User: What surface of the target does this nanobody cover? The target is a nucleotidyltransferase family protein from Actinomycetes.

Target sequence: MNLDEQPLFRSLASLDLPADDFIIAGSGPMLAHGIRSTLGDLDVVARGAAWDKALTLGTPSPAPLGYVDHIVLHSGEIEILDGWFDYDADKVIDEFEIFCGIRFAPLGKVLEWKKRLDREKDREDIEAINRYMNDGN

Starting nanobody: QVQLQESGGGLVQPGGSLRLSCAASGFIDDDSILSWVRQAPGEGREWVSSIFADNGKTYYADSVKGRFTIARDNVKNTLYLLMDSLKSDDTAVYYCARYDYNERGYSWGQGTQVTVSS

Co-folded model of the target and the binder:
Amino acid sequence: MNLDEQPLFRSLASLDLPADDFIIAGSGPMLAHGIRSTLGDLDVVARGAAWDKALTLGTPSPAPLGYVDHIVLHSGEIEILDGWFDYDADKVIDEFEIFCGIRFAPLGKVLEWKKRLDREKDREDIEAINRYMNDGN
Amino acid sequence: QVQLQESGGGLVQPGGSLRLSCAASGFIDDDSILSWVRQAPGEGREWVSSIFADNGKTYYADSVKGRFTIARDNVKNTLYLLMDSLKSDDTAVYYCARYDYNERGYSWGQGTQVTVSS
Repeated sequence: MNLDEQPLFRSLASLDLPADDFIIAGSGPMLAHGIRSTLGDLDVVARGAAWDKALTLGTPSPAPLGYVDHIVLHSGEIEILDGWFDYDADKVIDEFEIFCGIRFAPLGKVLEWKKRLDREKDREDIEAINRYMNDGN
Repeated sequence: QVQLQESGGGLVQPGGSLRLSCAASGFIDDDSILSWVRQAPGEGREWVSSIFADNGKTYYADSVKGRFTIARDNVKNTLYLLMDSLKSDDTAVYYCARYDYNERGYSWGQGTQVTVSS
């Protein structure tokens, strides 16, 4: 399946965000690697011109953990954040893999973040990432 | 729909303590994050603290860490903020909020005023 044909990525493309100023975080890299076959939403970490563009599309408010602000678009399908937890946003955005011209966080980072949150709903994802990486991926 | 109502605010001197309560009407599922957010006059909203409904992990803004404690009583369906060592900078309206991952939105209370003044 081609990522750029999935509805979520068509929705993302419609926002016309500057490609060098955002990264797909959260569970998005699992979809890009094929570890998950479906995804309900995208978490987008944005800076500079990408964040400025997001401000024209929606109203920022404190994200649930509050370290950052977020803008929720398309009935919750796309969440754009001006950072990621208390990490340096530039380092998050600049350490990436490319799929279909889009920056995605490396799976090692996704694993780190899911372990930090320690949510019950992330345990299956953690196991799936570990299996994928242990299989030489 | 979850409805939230804060109480427990008031006037205290610096160094004092207060306990804020937020009564929830309606079901709060495990996919919720419960938060306290404050707003001083003329300022934007400032996040104070959050607790995850599913695992009880707590998070605090640096400005309140070590002085404030967020807690939840599932039996009473109530969120608390225990505020110690209060400072004049803590003066604000305090809102309780619920974020639902499935709905991707907040429910807010009406707020309770905390005033720290000598």

Advisor: It covers a target loop running from Pro62 to Gly66, a largely charged stretch from Arg116 to Lys121, and an acidic patch around Asp41 and Glu79. Numbering is sequential along each chain and follows no antibody scheme. All structures and changes in binding described here are computed predictions, not measurements.

User: What happens on changing the binder's arginine 104 to lysine?

Advisor: Arg104, in CDR3, lies against the target's Asp41 and Gly76 and forms salt bridges with Asp41 and Glu79. The variant scores level with the starting design, which is kept. Lysine holds the bridge to Asp41 but loses Glu79, while the binder's Trp47 gains a hydrogen bond to the backbone of target Leu65. Either positive side chain seems to suit this acidic patch.

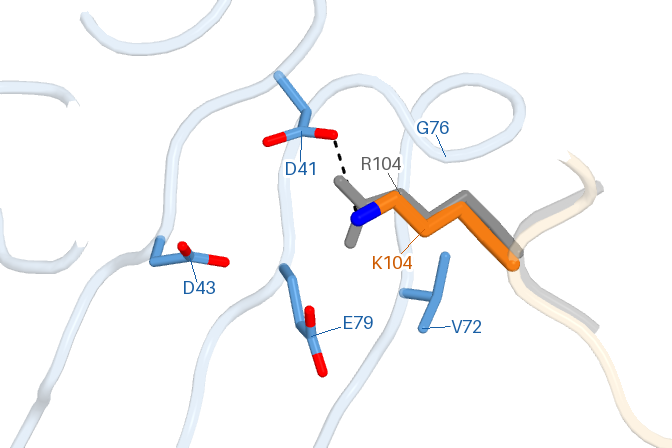
Binder arginine 104 to lysine, with the old side chain gray, the new one orange, and target residues including Asp41, Gly76 and Glu79 blue. In every panel, a dashed line is a polar contact in that particular model; only those that persist from model to model count as bonds in the text.

User: And lysine 57 to phenylalanine?

Advisor: Lys57, in CDR2, donates a hydrogen bond to the backbone of target Arg116. This trial scores far below the start. No reliable pose emerges, so there are no new contacts to interpret. A bulky ring with no hydrogen-bonding group may be a poor neighbour for that backbone.

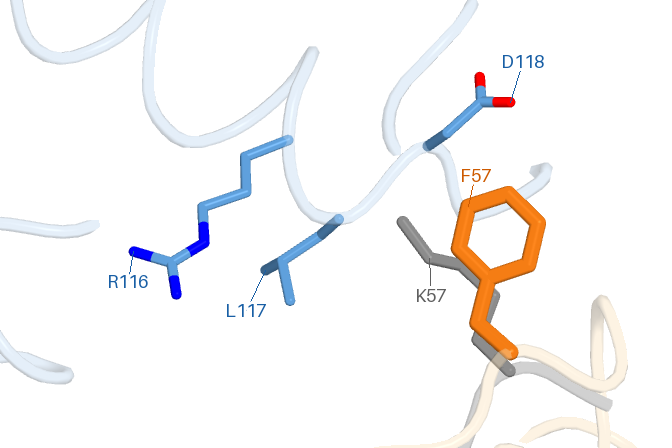
Binder lysine 57 to phenylalanine, beside target Arg116, Leu117 and Asp118.

User: How does phenylalanine 52 to glutamate fare?

Advisor: Phe52 of CDR2 rests against the target's Leu65, Leu117 and Arg119. With glutamate the design scores below the start. Its placement on the target is uncertain, but a charge next to two leucines is plausibly costly, even with an arginine nearby.

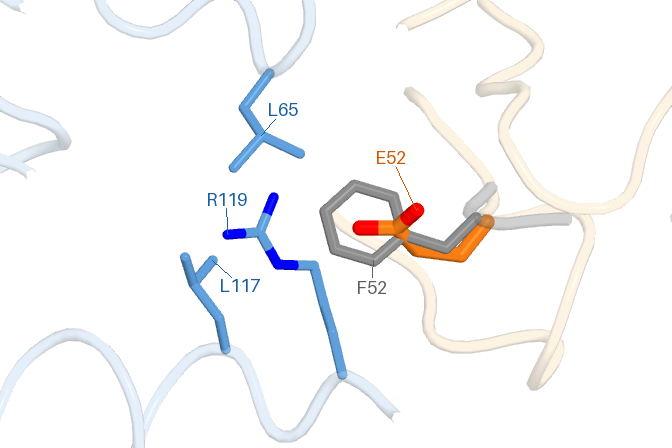
Binder phenylalanine 52 to glutamate, with target Leu65, Leu117 and Arg119.

User: What about aspartate 31 to asparagine?

Advisor: Asp31, in CDR1, only grazes target Lys121. The replacement scores about the same as the start and is not kept. Asparagine makes equally faint contact, and the binder's Ser35 gains a hydrogen bond to the backbone of target Pro64. The charge at position 31 appears to contribute little.

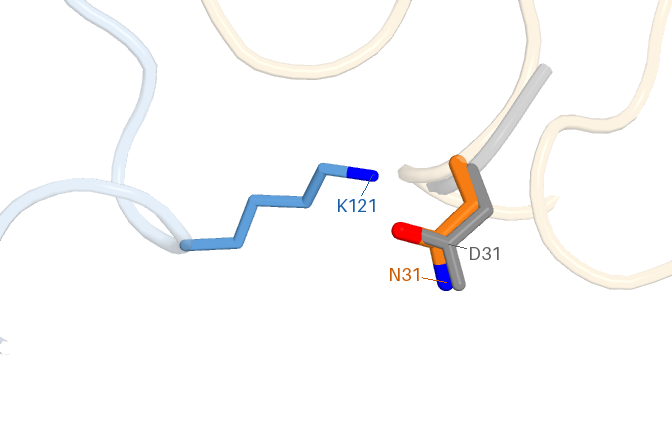
Binder aspartate 31 to asparagine, near target Lys121.

User: What does lysine 57 to aspartate do?

Advisor: It again removes the lysine that bonds to the backbone of target Arg116. The result scores far below the starting design, and the complex cannot be modelled with confidence. Aspartate is short and cannot donate that bond, and it might also be repelled by target Asp118.

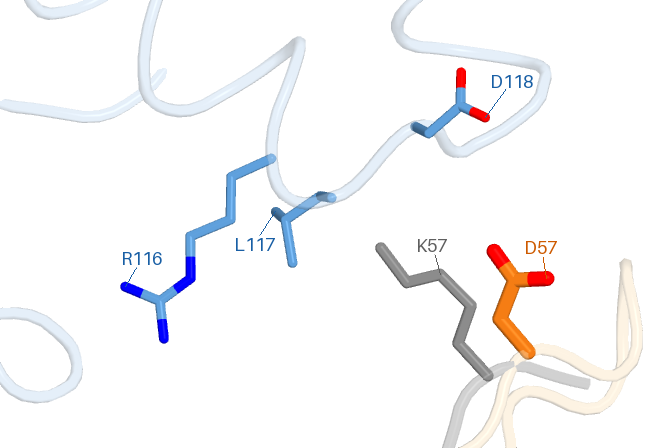
Binder lysine 57 to aspartate, with target Arg116, Leu117 and Asp118.

User: And serine 50 to alanine?

Advisor: Ser50, in CDR2, hydrogen-bonds to the backbone of target Pro64. Alanine scores below serine, so the start is still the best design so far. The new side chain just brushes the target's Pro64 and Leu65. Since the replacement removes only a hydroxyl, the missing hydrogen bond is the likely cause.

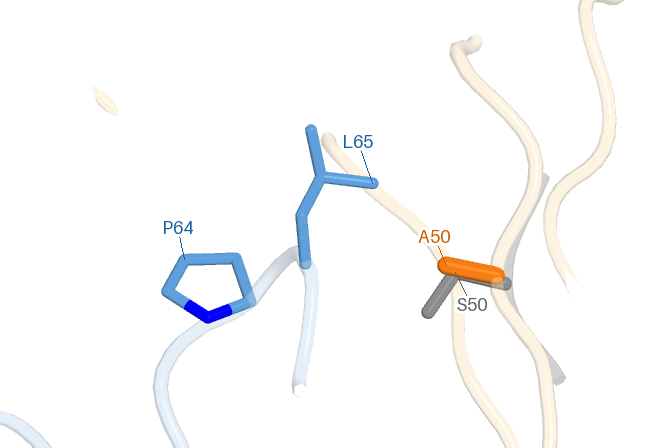
Binder serine 50 to alanine, next to target Pro64 and Leu65.

User: What comes of tyrosine 99 to tryptophan?

Advisor: Tyr99, in CDR3, sits against the target's Pro64 and His70. Tryptophan scores far above the start, and this becomes the best design so far. It keeps both contacts and reaches target Val72 as well, although the binder's Arg104 loses its salt bridge to target Glu79. The larger ring system probably covers this partly nonpolar surface more completely.

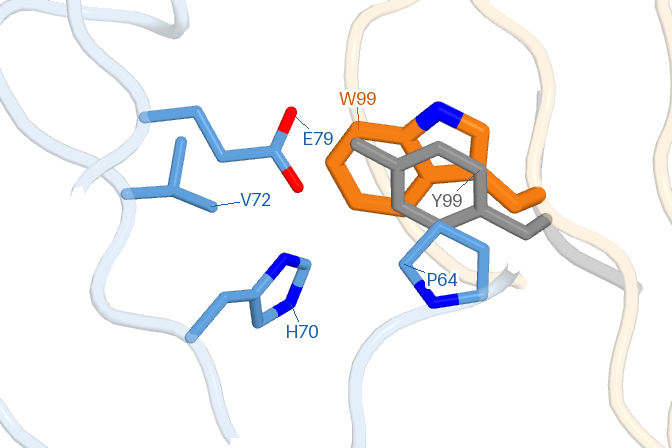
Binder tyrosine 99 to tryptophan, with target Pro64, His70, Val72 and Glu79.

User: With Trp99 in place, what about aspartate 54 to tyrosine?

Advisor: Asp54, in CDR2, touches target Glu120 and hydrogen-bonds to its backbone, which puts two negative charges close together. The variant scores far below the best design so far. Tyrosine lies against the target's Arg119 and Glu120 without that bond, and the binder's Asp30 now comes near Glu120. The backbone bond may outweigh the original repulsion, which in any case seems to shift to another aspartate.

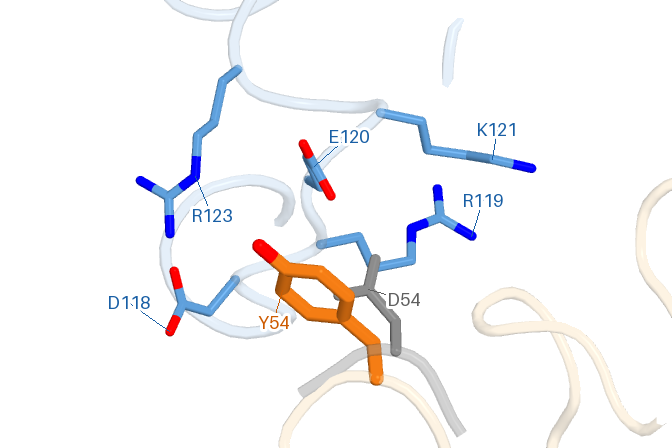
Binder aspartate 54 to tyrosine, with target residues including Arg119, Glu120 and Lys121.

User: How about tyrosine 106 to leucine?

Advisor: Tyr106, in CDR3, hydrogen-bonds to the backbone of target Pro62 and leans on Pro64. Leucine scores far below the best design so far. It makes no lasting contact with the target, presumably because it has neither the reach of the ring nor its hydroxyl.

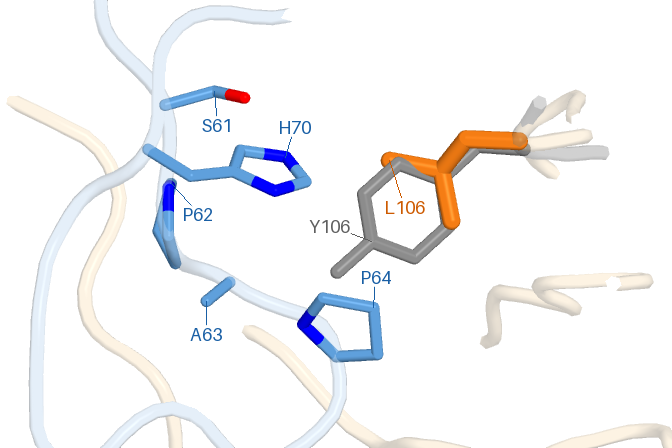
Binder tyrosine 106 to leucine, with target Ser61 through Pro64 and His70.

User: And tyrosine 101 to phenylalanine?

Advisor: In the Trp99 design, Tyr101 of CDR3 has only glancing contact with the target's Leu65, Arg119 and Lys121. The trial scores on a par with that design, so tyrosine stays. Phenylalanine likewise just skims Arg119 and Lys121, suggesting that the hydroxyl adds little here.

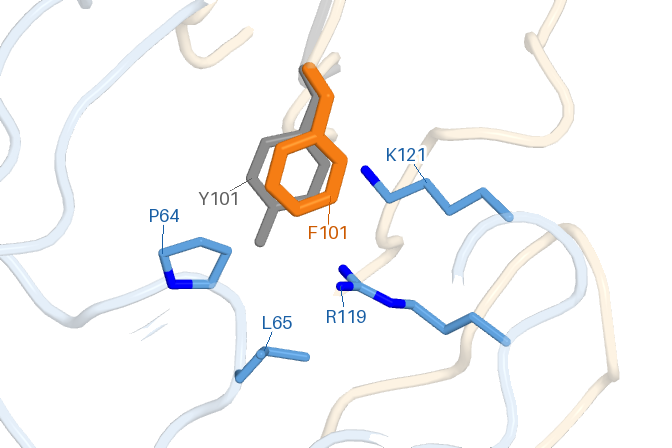
Binder tyrosine 101 to phenylalanine, with target Pro64, Leu65, Arg119 and Lys121.

User: What happens with lysine 57 to histidine?

Advisor: The binder's Lys57 still bonds to the backbone of target Arg116. Histidine scores even with the best design so far and is not carried forward. It settles against target Asp118 instead, so the Arg116 bond seems dispensable. Unlike phenylalanine and aspartate, histidine and lysine can both donate hydrogen bonds and carry positive charge, which may be why they fit.

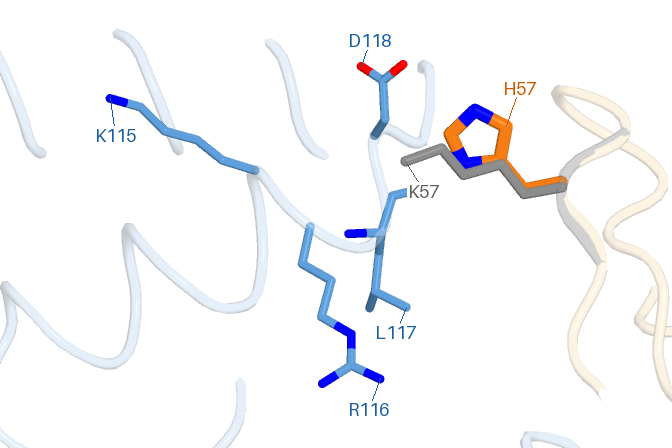
Binder lysine 57 to histidine, beside target Lys115 through Asp118.

User: What about tyrosine 101 to aspartate?

Advisor: This replaces the same binder tyrosine, loosely touching the target's Leu65, Arg119 and Lys121. The variant scores far above the best design so far and takes its place. Asp101 forms a salt bridge with target Lys121, and the binder's Arg104 gains bridges to target Asp43 and Glu79. A charge pair probably serves better than a loosely placed ring, and CDR3 may also sit better against the acidic patch.

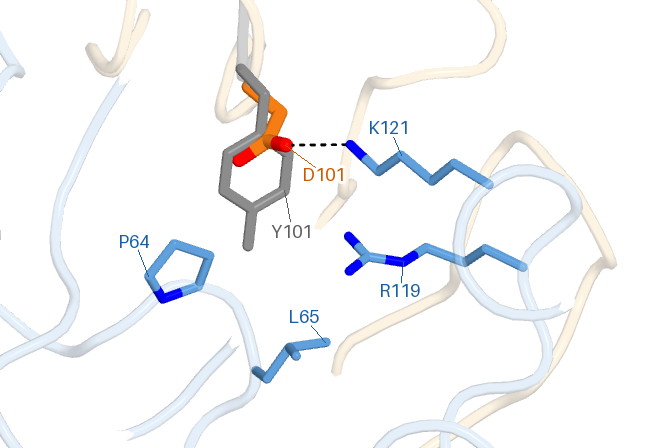
Binder tyrosine 101 to aspartate, with target Pro64, Leu65, Arg119 and Lys121.

User: On the design with Trp99 and Asp101, how does phenylalanine 52 to glutamine do?

Advisor: The binder's Phe52 still contacts the target's Leu65, Leu117 and Arg119. Glutamine scores above it and joins the best design so far. It trades that packing for a hydrogen bond to the Leu117 backbone, while the binder's Asp54 no longer rests on target Arg119 or holds its charge close to Glu120. Either the new bond or the eased repulsion could help. Glutamate has nearly the same shape, so its earlier loss points to charge, though that trial uses a different background.

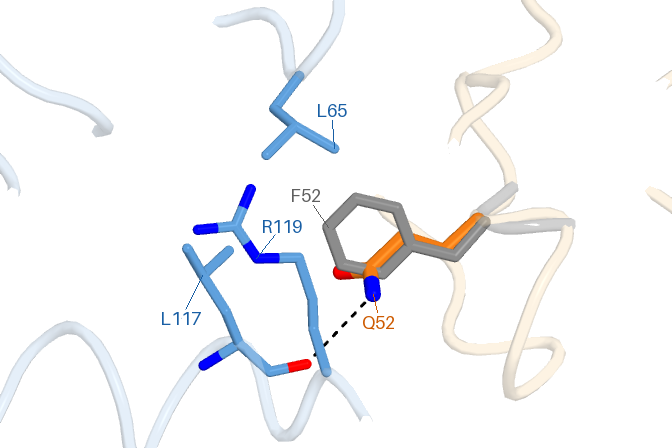
Binder phenylalanine 52 to glutamine, with target Leu65, Leu117 and Arg119.

User: And isoleucine 33 to leucine?

Advisor: Ile33, in CDR1, nestles against the target's Pro64 and Leu65. This replacement scores below the best design so far. Leucine touches the same residues, so the contacts do not explain the drop. Isoleucine's branching may simply fit the loop more closely.

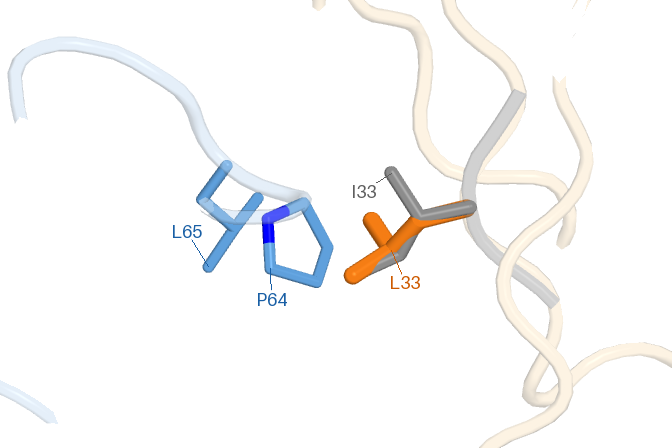
Binder isoleucine 33 to leucine, next to target Pro64 and Leu65.

User: What does tyrosine 59 to phenylalanine do?

Advisor: Tyr59, in CDR2, lies on target Leu65. The variant scores about level with the best design so far and is not adopted. Phenylalanine adds contacts with the target's Tyr67 and Leu117, and the binder's Gln52 and Asp54 both meet target Arg119. Asp54 also moves back near the like charge of target Glu120, which might offset the extra packing.

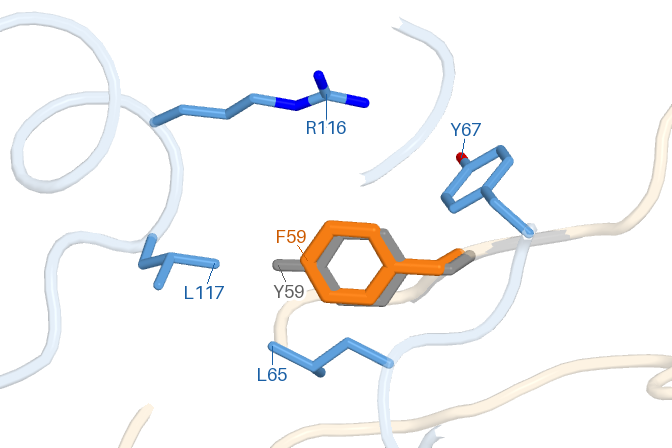
Binder tyrosine 59 to phenylalanine, with target Leu65, Tyr67, Arg116 and Leu117.

User: How does glutamine 52 to leucine fare?

Advisor: The binder's Gln52 hydrogen-bonds to the backbone of target Leu117. Leucine scores much the same, and glutamine is retained. Leu52 and the binder's Asp54 now rest on target Arg119, while the binder's Tyr59 loses touch with target Leu65. Since leucine matches glutamine without the hydrogen bond, that bond is unlikely to be the whole reason for glutamine's advantage. An uncharged, flexible side chain smaller than phenylalanine may be what matters.

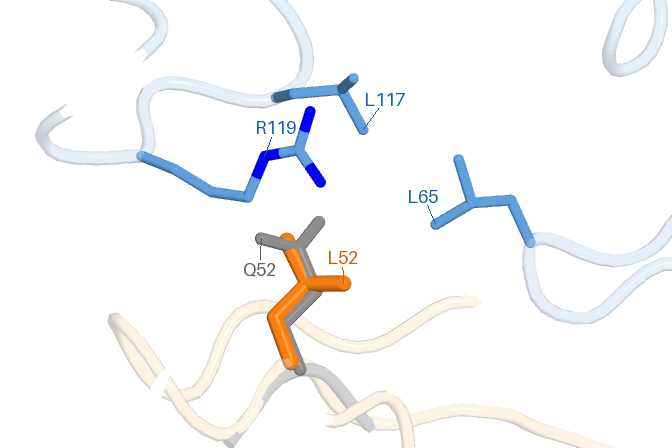
Binder glutamine 52 to leucine, with target Leu65, Leu117 and Arg119.

User: Which design is best overall?

Advisor: It combines tyrosine 99 to tryptophan, tyrosine 101 to aspartate and phenylalanine 52 to glutamine. It scores far above the start, and its interface is predicted with confidence.

Final sequence: QVQLQESGGGLVQPGGSLRLSCAASGFIDDDSILSWVRQAPGEGREWVSSIQADNGKTYYADSVKGRFTIARDNVKNTLYLLMDSLKSDDTAVYYCARWDDNERGYSWGQGTQVTVSS

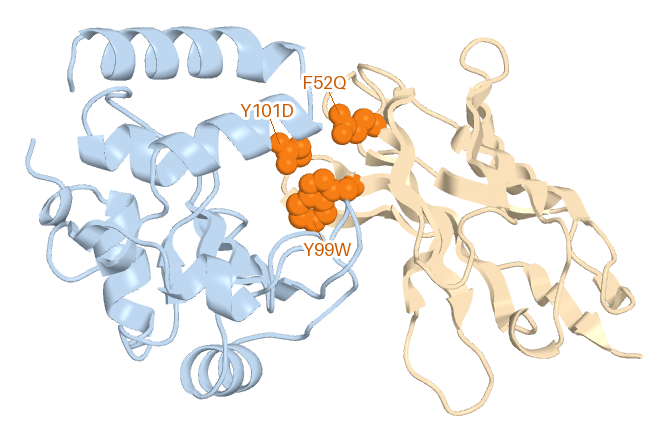
The whole final complex, with the target pale blue, the binder pale orange, and the side chains that differ from the start as orange spheres.

User: What does this target want from a binder?

Advisor: The predictions favor close packing and backbone hydrogen bonds around the target's Pro62 to Leu65 loop. On the binder, that means a large aromatic at 99, isoleucine at 33, and the hydroxyl-bearing Ser50 and Tyr106, with either tyrosine or phenylalanine at 59. They also favor complementary charges: binder Asp101 facing target Lys121, and a positive residue at binder position 104, where arginine pairs with the target's Asp41, Asp43 and Glu79.

Along the target backbone from Arg116 to Glu120, the models prefer a binder with aspartate at 54, lysine or histidine at 57, and a medium-sized neutral residue such as glutamine or leucine at 52. Predicted binding suffers with glutamate at 52, aspartate or phenylalanine at 57, tyrosine at 54, alanine at 50, or leucine at 33 or 106, so those are the replacements to avoid.